# An antibody Fv against an archaeal lipoate–protein ligase

Target, a lipoate–protein ligase from a Desulfurococcaceae archaeon (possibly a single domain): MSEALIICDEKKRVGGKIVKVCVKLRDDLVERVMISGDFFVDPAEKFEELLQELSCMRIRKDEVVTVVAELLKKKELEFSGVTTEDILEVLNKILQ

Starting Fv, heavy and light chains: VH: QVQLQQSGAELVKPGASVKLSCKASGYTLTFYFFYWVKQRPGQGLEWIGEISSDDTIINFNEKFKSKATLTVDKSSSTAYMQLSSLTSEDSAVYYCTRYFLEFYWGQGTLVTVSA VL: DIQMTQSPASLSVSVGETVTITCRASENVEKWLAWYQQKQGKSPQLLVYAASILADGVPSRFSGSGSGTQYSLKINSLQSEDFGSYYCQHFGYDTSTFGGGTKLEIK

Here is the predicted structure of the unmutated complex.
Amino acid sequence: MSEALIICDEKKRVGGKIVKVCVKLRDDLVERVMISGDFFVDPAEKFEELLQELSCMRIRKDEVVTVVAELLKKKELEFSGVTTEDILEVLNKILQ
Amino acid sequence: QVQLQQSGAELVKPGASVKLSCKASGYTLTFYFFYWVKQRPGQGLEWIGEISSDDTIINFNEKFKSKATLTVDKSSSTAYMQLSSLTSEDSAVYYCTRYFLEFYWGQGTLVTVSA
Amino acid sequence: DIQMTQSPASLSVSVGETVTITCRASENVEKWLAWYQQKQGKSPQLLVYAASILADGVPSRFSGSGSGTQYSLKINSLQSEDFGSYYCQHFGYDTSTFGGGTKLEIK
Repeated sequence: MSEALIICDEKKRVGGKIVKVCVKLRDDLVERVMISGDFFVDPAEKFEELLQELSCMRIRKDEVVTVVAELLKKKELEFSGVTTEDILEVLNKILQ
Repeated sequence: QVQLQQSGAELVKPGASVKLSCKASGYTLTFYFFYWVKQRPGQGLEWIGEISSDDTIINFNEKFKSKATLTVDKSSSTAYMQLSSLTSEDSAVYYCTRYFLEFYWGQGTLVTVSA
Repeated sequence: DIQMTQSPASLSVSVGETVTITCRASENVEKWLAWYQQKQGKSPQLLVYAASILADGVPSRFSGSGSGTQYSLKINSLQSEDFGSYYCQHFGYDTSTFGGGTKLEIK
């Protein structure tokens, strides 16, 4: 039986802002994407919804960046200190 | 717009088999799951099982493991569920659903098993 | 195998009352739980997903809450269109389980 792996990476910006992304991966299937760090996001309740949606996934790793990008756009989030591109860059780096 | 279109009602005899279909449209992902649910008249919902769109993953509620066979036609994005050795207990509405990211339910297929 | 115990099985109430329906899981389901409303002869309709996120178009008198093994659906100021059956559903990696349902009837 295959074991799940947790793989994390981060991007640090000048001024101490940071975004961290972790992925729970079993074989080539992504089960969870976790986003954390030191940044601001508005509206906060939509970001909480996104985190919950990302906590139980069954998406193939070659499609997960596209799915997360679409979810981020759908929530119409405004980030300060980091960008949605930073999140996707870290996620893509993890899944290479 | 995502849709799950199920095949029409079936009237079948005990001991026969029936094959139900569920066609997915309007979805851009290439990997996802079809889920199947049973509801007998006046009863609750029972999860039957799931099959991935590339047919590499199939899981069942243990109760249905010998009753149902799940397949997918990848080129048409259509899932199939075959029910075998039909009895009156199999008379029900059968739904196909998808529920990661966005929840969708097919309209249901009525199967009536009558002697 | 996860068991979902939904209560009550039926409830007779009047328009304007507040109703709470509960689902108890045999193990922690980590808020991967949905609530559905089903009118007779229709497909189930999503009310709440991820335990507490209200689906688009669902009136704000509906709310979901809970964590771990205990989850609730609350209906404030019940309306005549709210009568019908309600189900919870847990979603796992390789299995899913519905609660037994709650029939909500006019008193």

The site centred on a target loop running from C56 to R60. Around it lay a helix bearing E48, E49, Q52 and E53, a stretch from E63 to K74, and an edge formed by R26, L29 and E31. Initially, heavy-chain E50 and D54 made salt bridges with target R58 and R60, heavy-chain CDR-H1 engaged target E63, and the light chain spanned from target E49 to E31.

Every structure and outcome here was computed, and none was measured. Numbering runs sequentially along each chain, without an antibody scheme. Each variant was compared with the reference, the best design up to that point.

## Light-chain CDR-L1 and CDR-L2

Light-chain W32Y, in CDR-L1, had a negative predicted effect. The tryptophan had rested against target C56, whereas the tyrosine variant could not be placed reliably on the target. The smaller ring may have fitted poorly, but no dependable structure showed why. The starting design remained the reference.

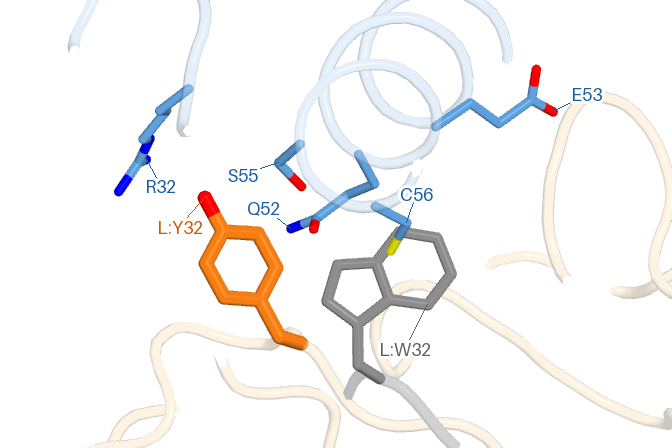
Light-chain W32Y near target Q52, E53, S55 and C56, with the old side chain gray, the new one orange and target residues blue. Throughout, dashed lines are the polar contacts of just the one model drawn; some don't hold up in repeat predictions, and the text doesn't count them.

For light-chain S52W, in CDR-L2, the predicted effect was positive. Serine had made no lasting contact, while tryptophan lay across target E48, E49 and Q52. These polar side chains have carbon stems that a broad ring can cover, which probably supplied the gain. This variant became the reference.

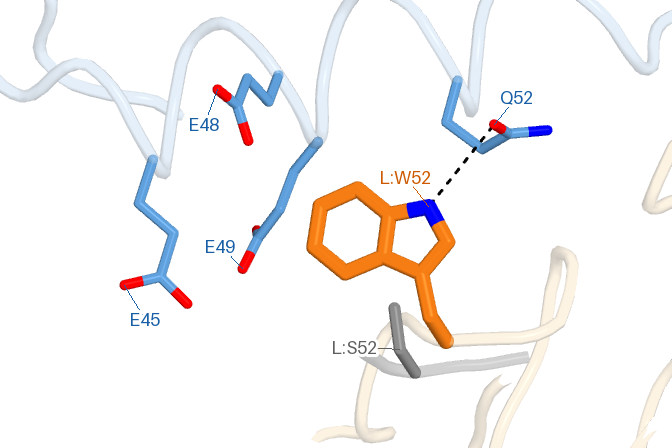
Light-chain S52W with target E45, E48, E49 and Q52.

## The heavy-chain loops and the surface around R58

Heavy-chain F31R and F100T together had a strongly negative predicted effect. In CDR-H1, F31 had leaned on target L29 and R60, its backbone hydrogen-bonding to E63. In CDR-H3, F100 had covered target C56, M57 and I59. The variant had no trustworthy binding geometry and was dropped. Arginine beside target R60 could be repulsive, and threonine offers little nonpolar surface, but the two effects could not be separated.

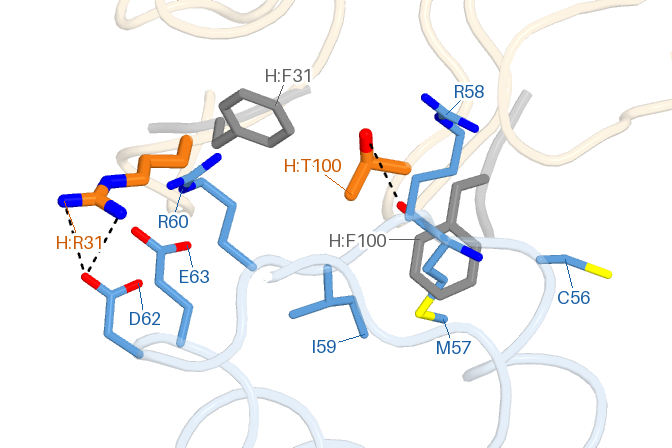
Heavy-chain F31R and F100T with the target's C56 to R60 loop and E63.

The predicted effect of heavy-chain L101V with light-chain D56L was also strongly negative. Leucine in CDR-H3 had reached target E53 and L71; the shorter valine met V67 instead. In CDR-L2, D56 had grazed target K74, and leucine there found no regular partner. Lost reach at heavy-chain 101 was a plausible cause, though it was not isolated. Neither change was kept.

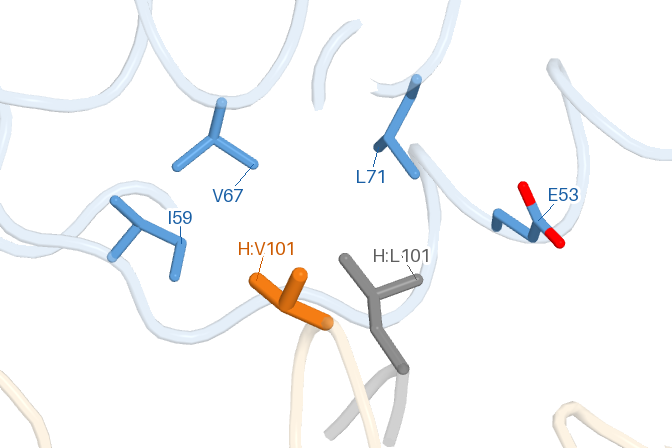
Heavy-chain L101V among target E53, I59, V67 and L71.

Combining heavy-chain F31L and F33N, both in CDR-H1, gave a large negative predicted effect. F31 had contacted target L29 and R60, and F33 had lain against R58. With both rings gone, the variant's position on the target was uncertain, and it was discarded. Aromatic faces suit the flat, charged ends of arginines, an interaction that neither leucine nor asparagine would readily replace.

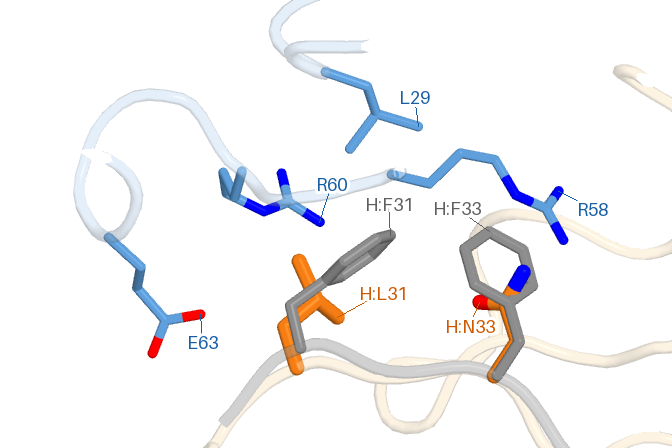
Heavy-chain F31L and F33N, laid onto the earlier design's pose, with target L29, R58, R60 and E63.

Heavy-chain T30I with Y99I was predicted to be neutral. Isoleucine at 30, in CDR-H1, kept the backbone hydrogen bond to target E63 but lacked the hydroxyl for threonine's side-chain bond. In CDR-H3, Y99 had both touched and hydrogen-bonded to target R58, while isoleucine made no consistent contact. Those interactions seemed dispensable in this setting, and the reference stayed as it was.

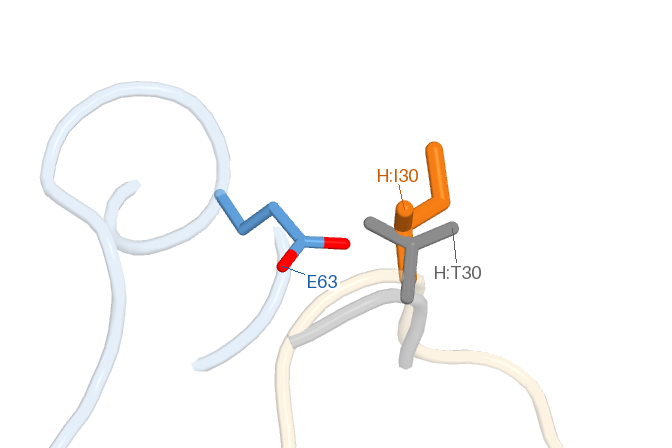
Heavy-chain T30I beside target E63.

## The strand edge and the acidic helix

Light-chain W32K and Y93F produced a positive predicted effect. W32 had contacted target S55 and C56 and hydrogen-bonded to the S55 backbone; lysine retained only the C56 contact. In CDR-L3, phenylalanine preserved tyrosine's contact with target R26 and its backbone bond to R58, and also met M1, L29, E31 and R58. Shedding the hydroxyl may have let the ring settle more fully, though neither change could be credited alone. Both entered the reference.

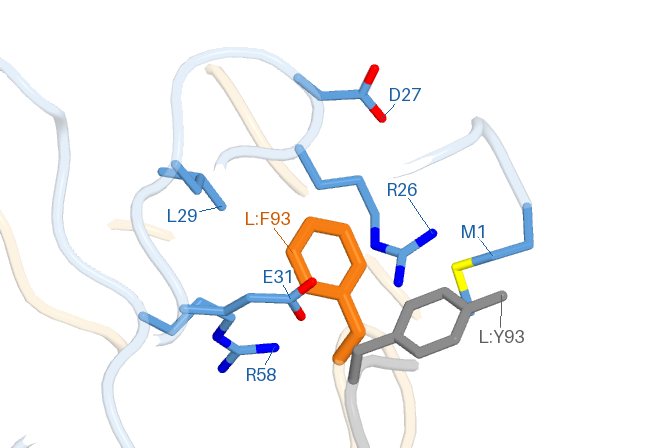
Light-chain Y93F with target M1, R26, D27, L29, E31 and R58.

With heavy-chain Y99L and light-chain I53V, the predicted effect was negative. The tyrosine's hydrogen bond, now to the backbone of target C56, disappeared, and leucine stayed clear of the target. In CDR-L2, valine kept target E49 and E53 but lost Q52. Elsewhere, light-chain K31 gained a backbone bond to target Q52, and heavy-chain T56 lost its bond to R60. Since Y99 had been replaced earlier without evident cost, the shortening at 53 was the likelier cause. The pair was set aside.

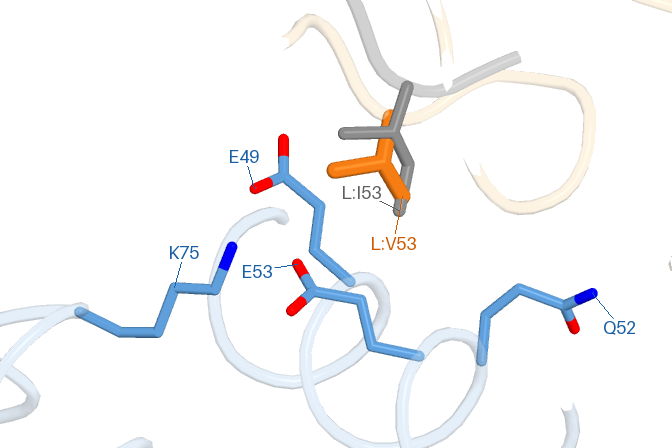
Light-chain I53V with target E49, Q52, E53 and K75.

Light-chain Y49W, a framework change, came out neutral in the prediction. Tryptophan still lay against target E53 but did not reproduce tyrosine's hydrogen bond to it. Light-chain F91 picked up target C56, while heavy-chain F100 lost M57 and heavy-chain T56 lost R60. Ring contact with E53 may have been enough here. The reference kept its tyrosine.

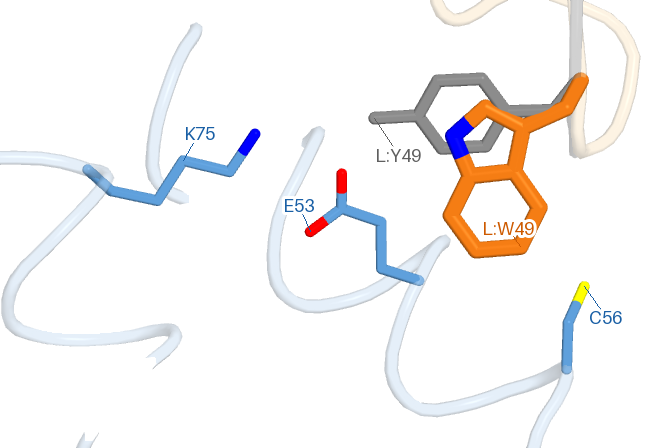
Light-chain Y49W with target E53, C56 and K75.

## The charged rims and the central loop

Heavy-chain D54T with light-chain D56A had essentially no predicted effect and was not adopted. The CDR-H2 salt bridge from D54 to target R60 became a faint touch, and alanine gave up D56's marginal contact with target K74. Heavy-chain T30 formed a hydrogen bond to R60 as heavy-chain T56 lost one, and heavy-chain F100 left target V67. Exposed salt bridges compete with water, which may explain why this one was expendable.

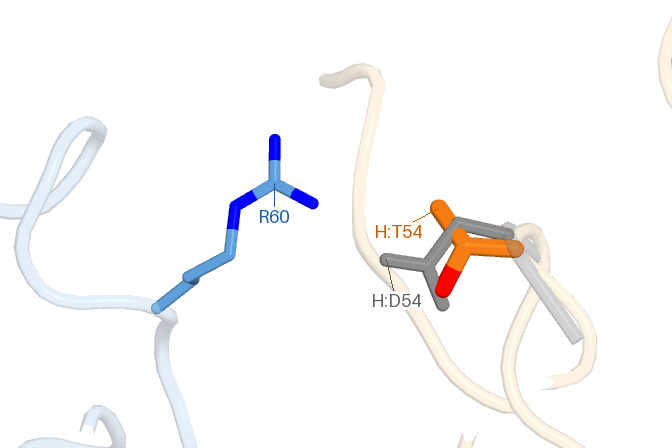
Heavy-chain D54T beside target R60.

Light-chain K32Y and I53N gave a strongly negative predicted effect. Tyrosine contacted target C56, as lysine had. Asparagine touched target Q52 and bonded to its backbone, but abandoned isoleucine's contacts with E49 and E53. Heavy-chain F31, T56 and Y99 lost hydrogen bonds, although heavy-chain F33 gained target L29 and light-chain E30 paired with target K24. Either change could have unsettled the interface, as tyrosine at 32 had already fared poorly alone. The reference stood.

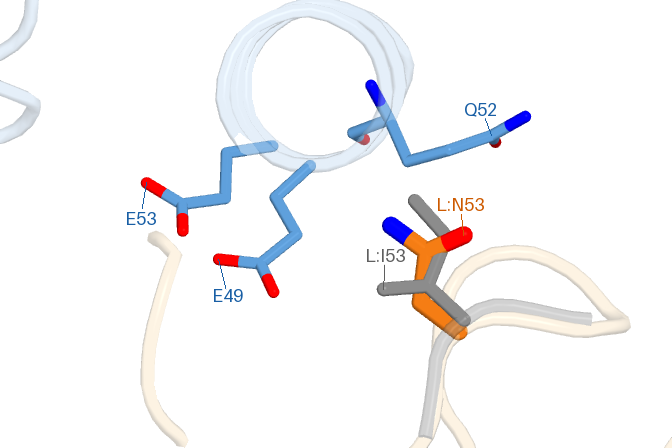
Light-chain I53N with target E49, Q52 and E53, the old binder laid onto the new pose.

The light-chain reversion W52S had a negative predicted effect. Contact with target E48, E49 and Q52 vanished, and neighbouring light-chain I53 also lost Q52. In the heavy chain, F33 gained target L29, L101 traded L71 for M57, and T56 released R60. This single change supported the value of a ring over the helix, and W52 stayed.

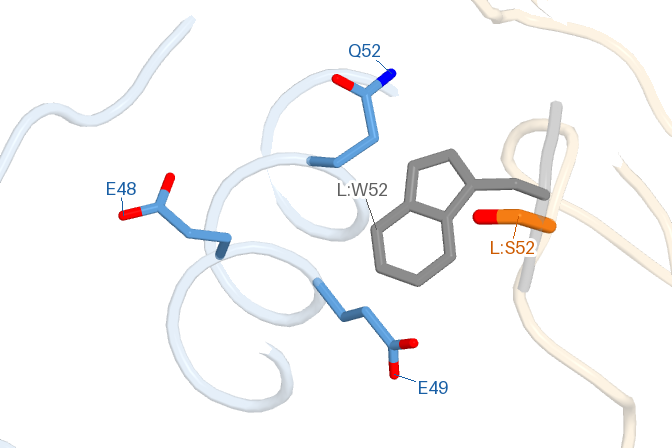
Light-chain W52S with target E48, E49 and Q52.

For heavy-chain F100L with light-chain Y49H, the predicted effect was negligible. Phenylalanine had touched target M57, I59 and V67, while leucine touched only I59. Histidine kept both the contact and the hydrogen bond that tyrosine had made with target E53. A large ring at heavy-chain 100 thus appeared unnecessary, but the reference was unchanged.

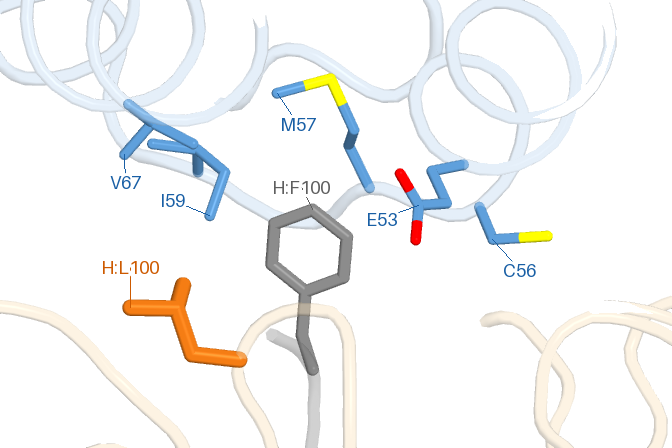
Heavy-chain F100L with target E53, C56, M57, I59 and V67.

A large negative predicted effect followed light-chain W52R and I53D. Arginine exchanged tryptophan's broad coverage for a salt bridge with target E48. Aspartate lost Q52 and put a negative charge close to target E49 and E53. Heavy-chain F31 and T56 lost hydrogen bonds, while new contacts arose with target Q52, S55 and M57. Repulsion and lost nonpolar surface probably outweighed the gains, and the variant was discarded.

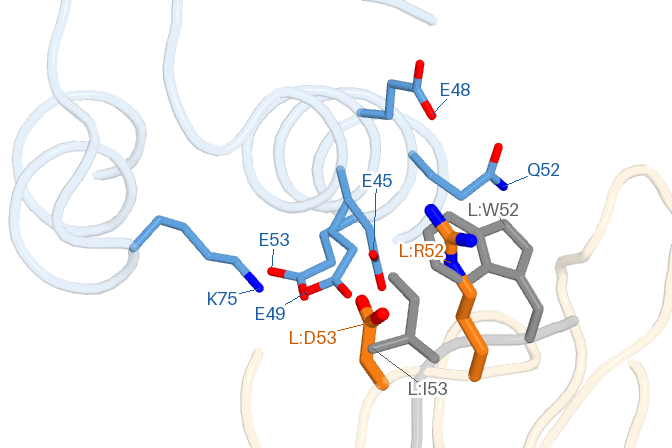
Light-chain W52R and I53D with target E45, E48, E49, Q52, E53 and K75.

## The CDR-H3 and CDR-L3 contacts

Heavy-chain F100P with light-chain F93W was positive in its predicted effect. Proline kept target I59 while giving up M57 and V67. Tryptophan lost target M1 but retained R26, L29, E31 and R58, including the backbone bond, and added a hydrogen bond to D27. Light-chain K32 moved from target C56 to a salt bridge with E31, although light-chain E30 also approached that like charge. Heavy-chain T56 lost R60, and heavy-chain L101 lost L71. The indole's NH donor or proline's stiffening of the loop may have helped; neither was tested alone. This became the reference.

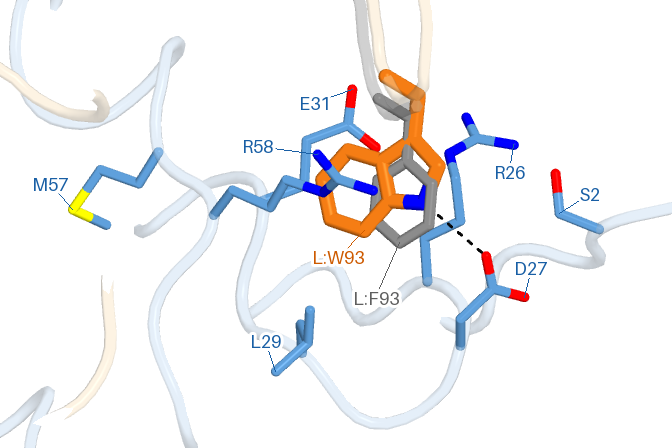
Light-chain F93W with target S2, R26, D27, L29, E31, M57 and R58.

Heavy-chain T28S and L101F left the predicted outcome about level. In CDR-H1, threonine had brushed target E63 and E70, and serine brushed only E70. At 101, phenylalanine kept target M57 and exchanged I59 for V67 and L71. Meanwhile, heavy-chain L29 lost target V67, and light-chain D56 lost a salt bridge with K74. Gains and losses may have cancelled, and neither change was carried forward.

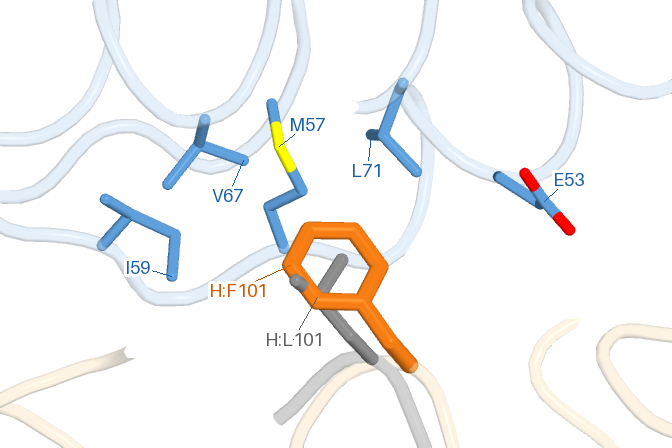
Heavy-chain L101F among target E53, M57, I59, V67 and L71.

## The whole interface

The best design carried heavy-chain F100P and light-chain W32K, S52W and Y93W. It was predicted to be far better than the start, with a confidently modelled interface.

Final Fv: VH: QVQLQQSGAELVKPGASVKLSCKASGYTLTFYFFYWVKQRPGQGLEWIGEISSDDTIINFNEKFKSKATLTVDKSSSTAYMQLSSLTSEDSAVYYCTRYPLEFYWGQGTLVTVSA VL: DIQMTQSPASLSVSVGETVTITCRASENVEKKLAWYQQKQGKSPQLLVYAAWILADGVPSRFSGSGSGTQYSLKINSLQSEDFGSYYCQHFGWDTSTFGGGTKLEIK

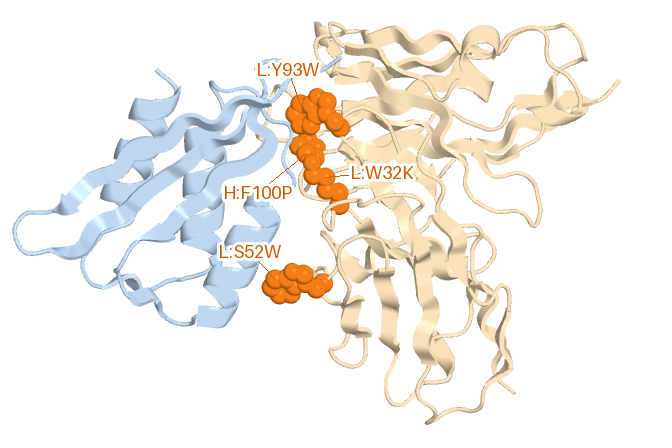
The final complex, with the target pale blue, the binder pale orange and side chains that differ from the start as orange spheres.

The predictions favored nonpolar cover over this target's charged surface. The clearest case was tryptophan at light-chain 52, across target E48, E49 and Q52. Beside it, they favored isoleucine at light-chain 53, since variants with smaller, polar or acidic residues there all fell behind, though each carried another change. At the strand edge, they favored tryptophan at light-chain 93 with lysine at light-chain 32, near target D27 and E31.

Around target R58 and R60, the models favored retaining the rings of heavy-chain F31 and F33, alongside heavy-chain E50's salt bridge and CDR-H1's backbone bonds to E63. The nonpolar patch around target M57 and I59 accepted proline, leucine or phenylalanine at heavy-chain 100, and leucine or phenylalanine at 101. Heavy-chain 54 and light-chain 49 appeared more forgiving.

The predictions argued against tyrosine at light-chain 32 and, less directly, against acid facing target E49 and E53, valine at heavy-chain 101, and trading the broad ring at light-chain 52 for an exposed salt bridge.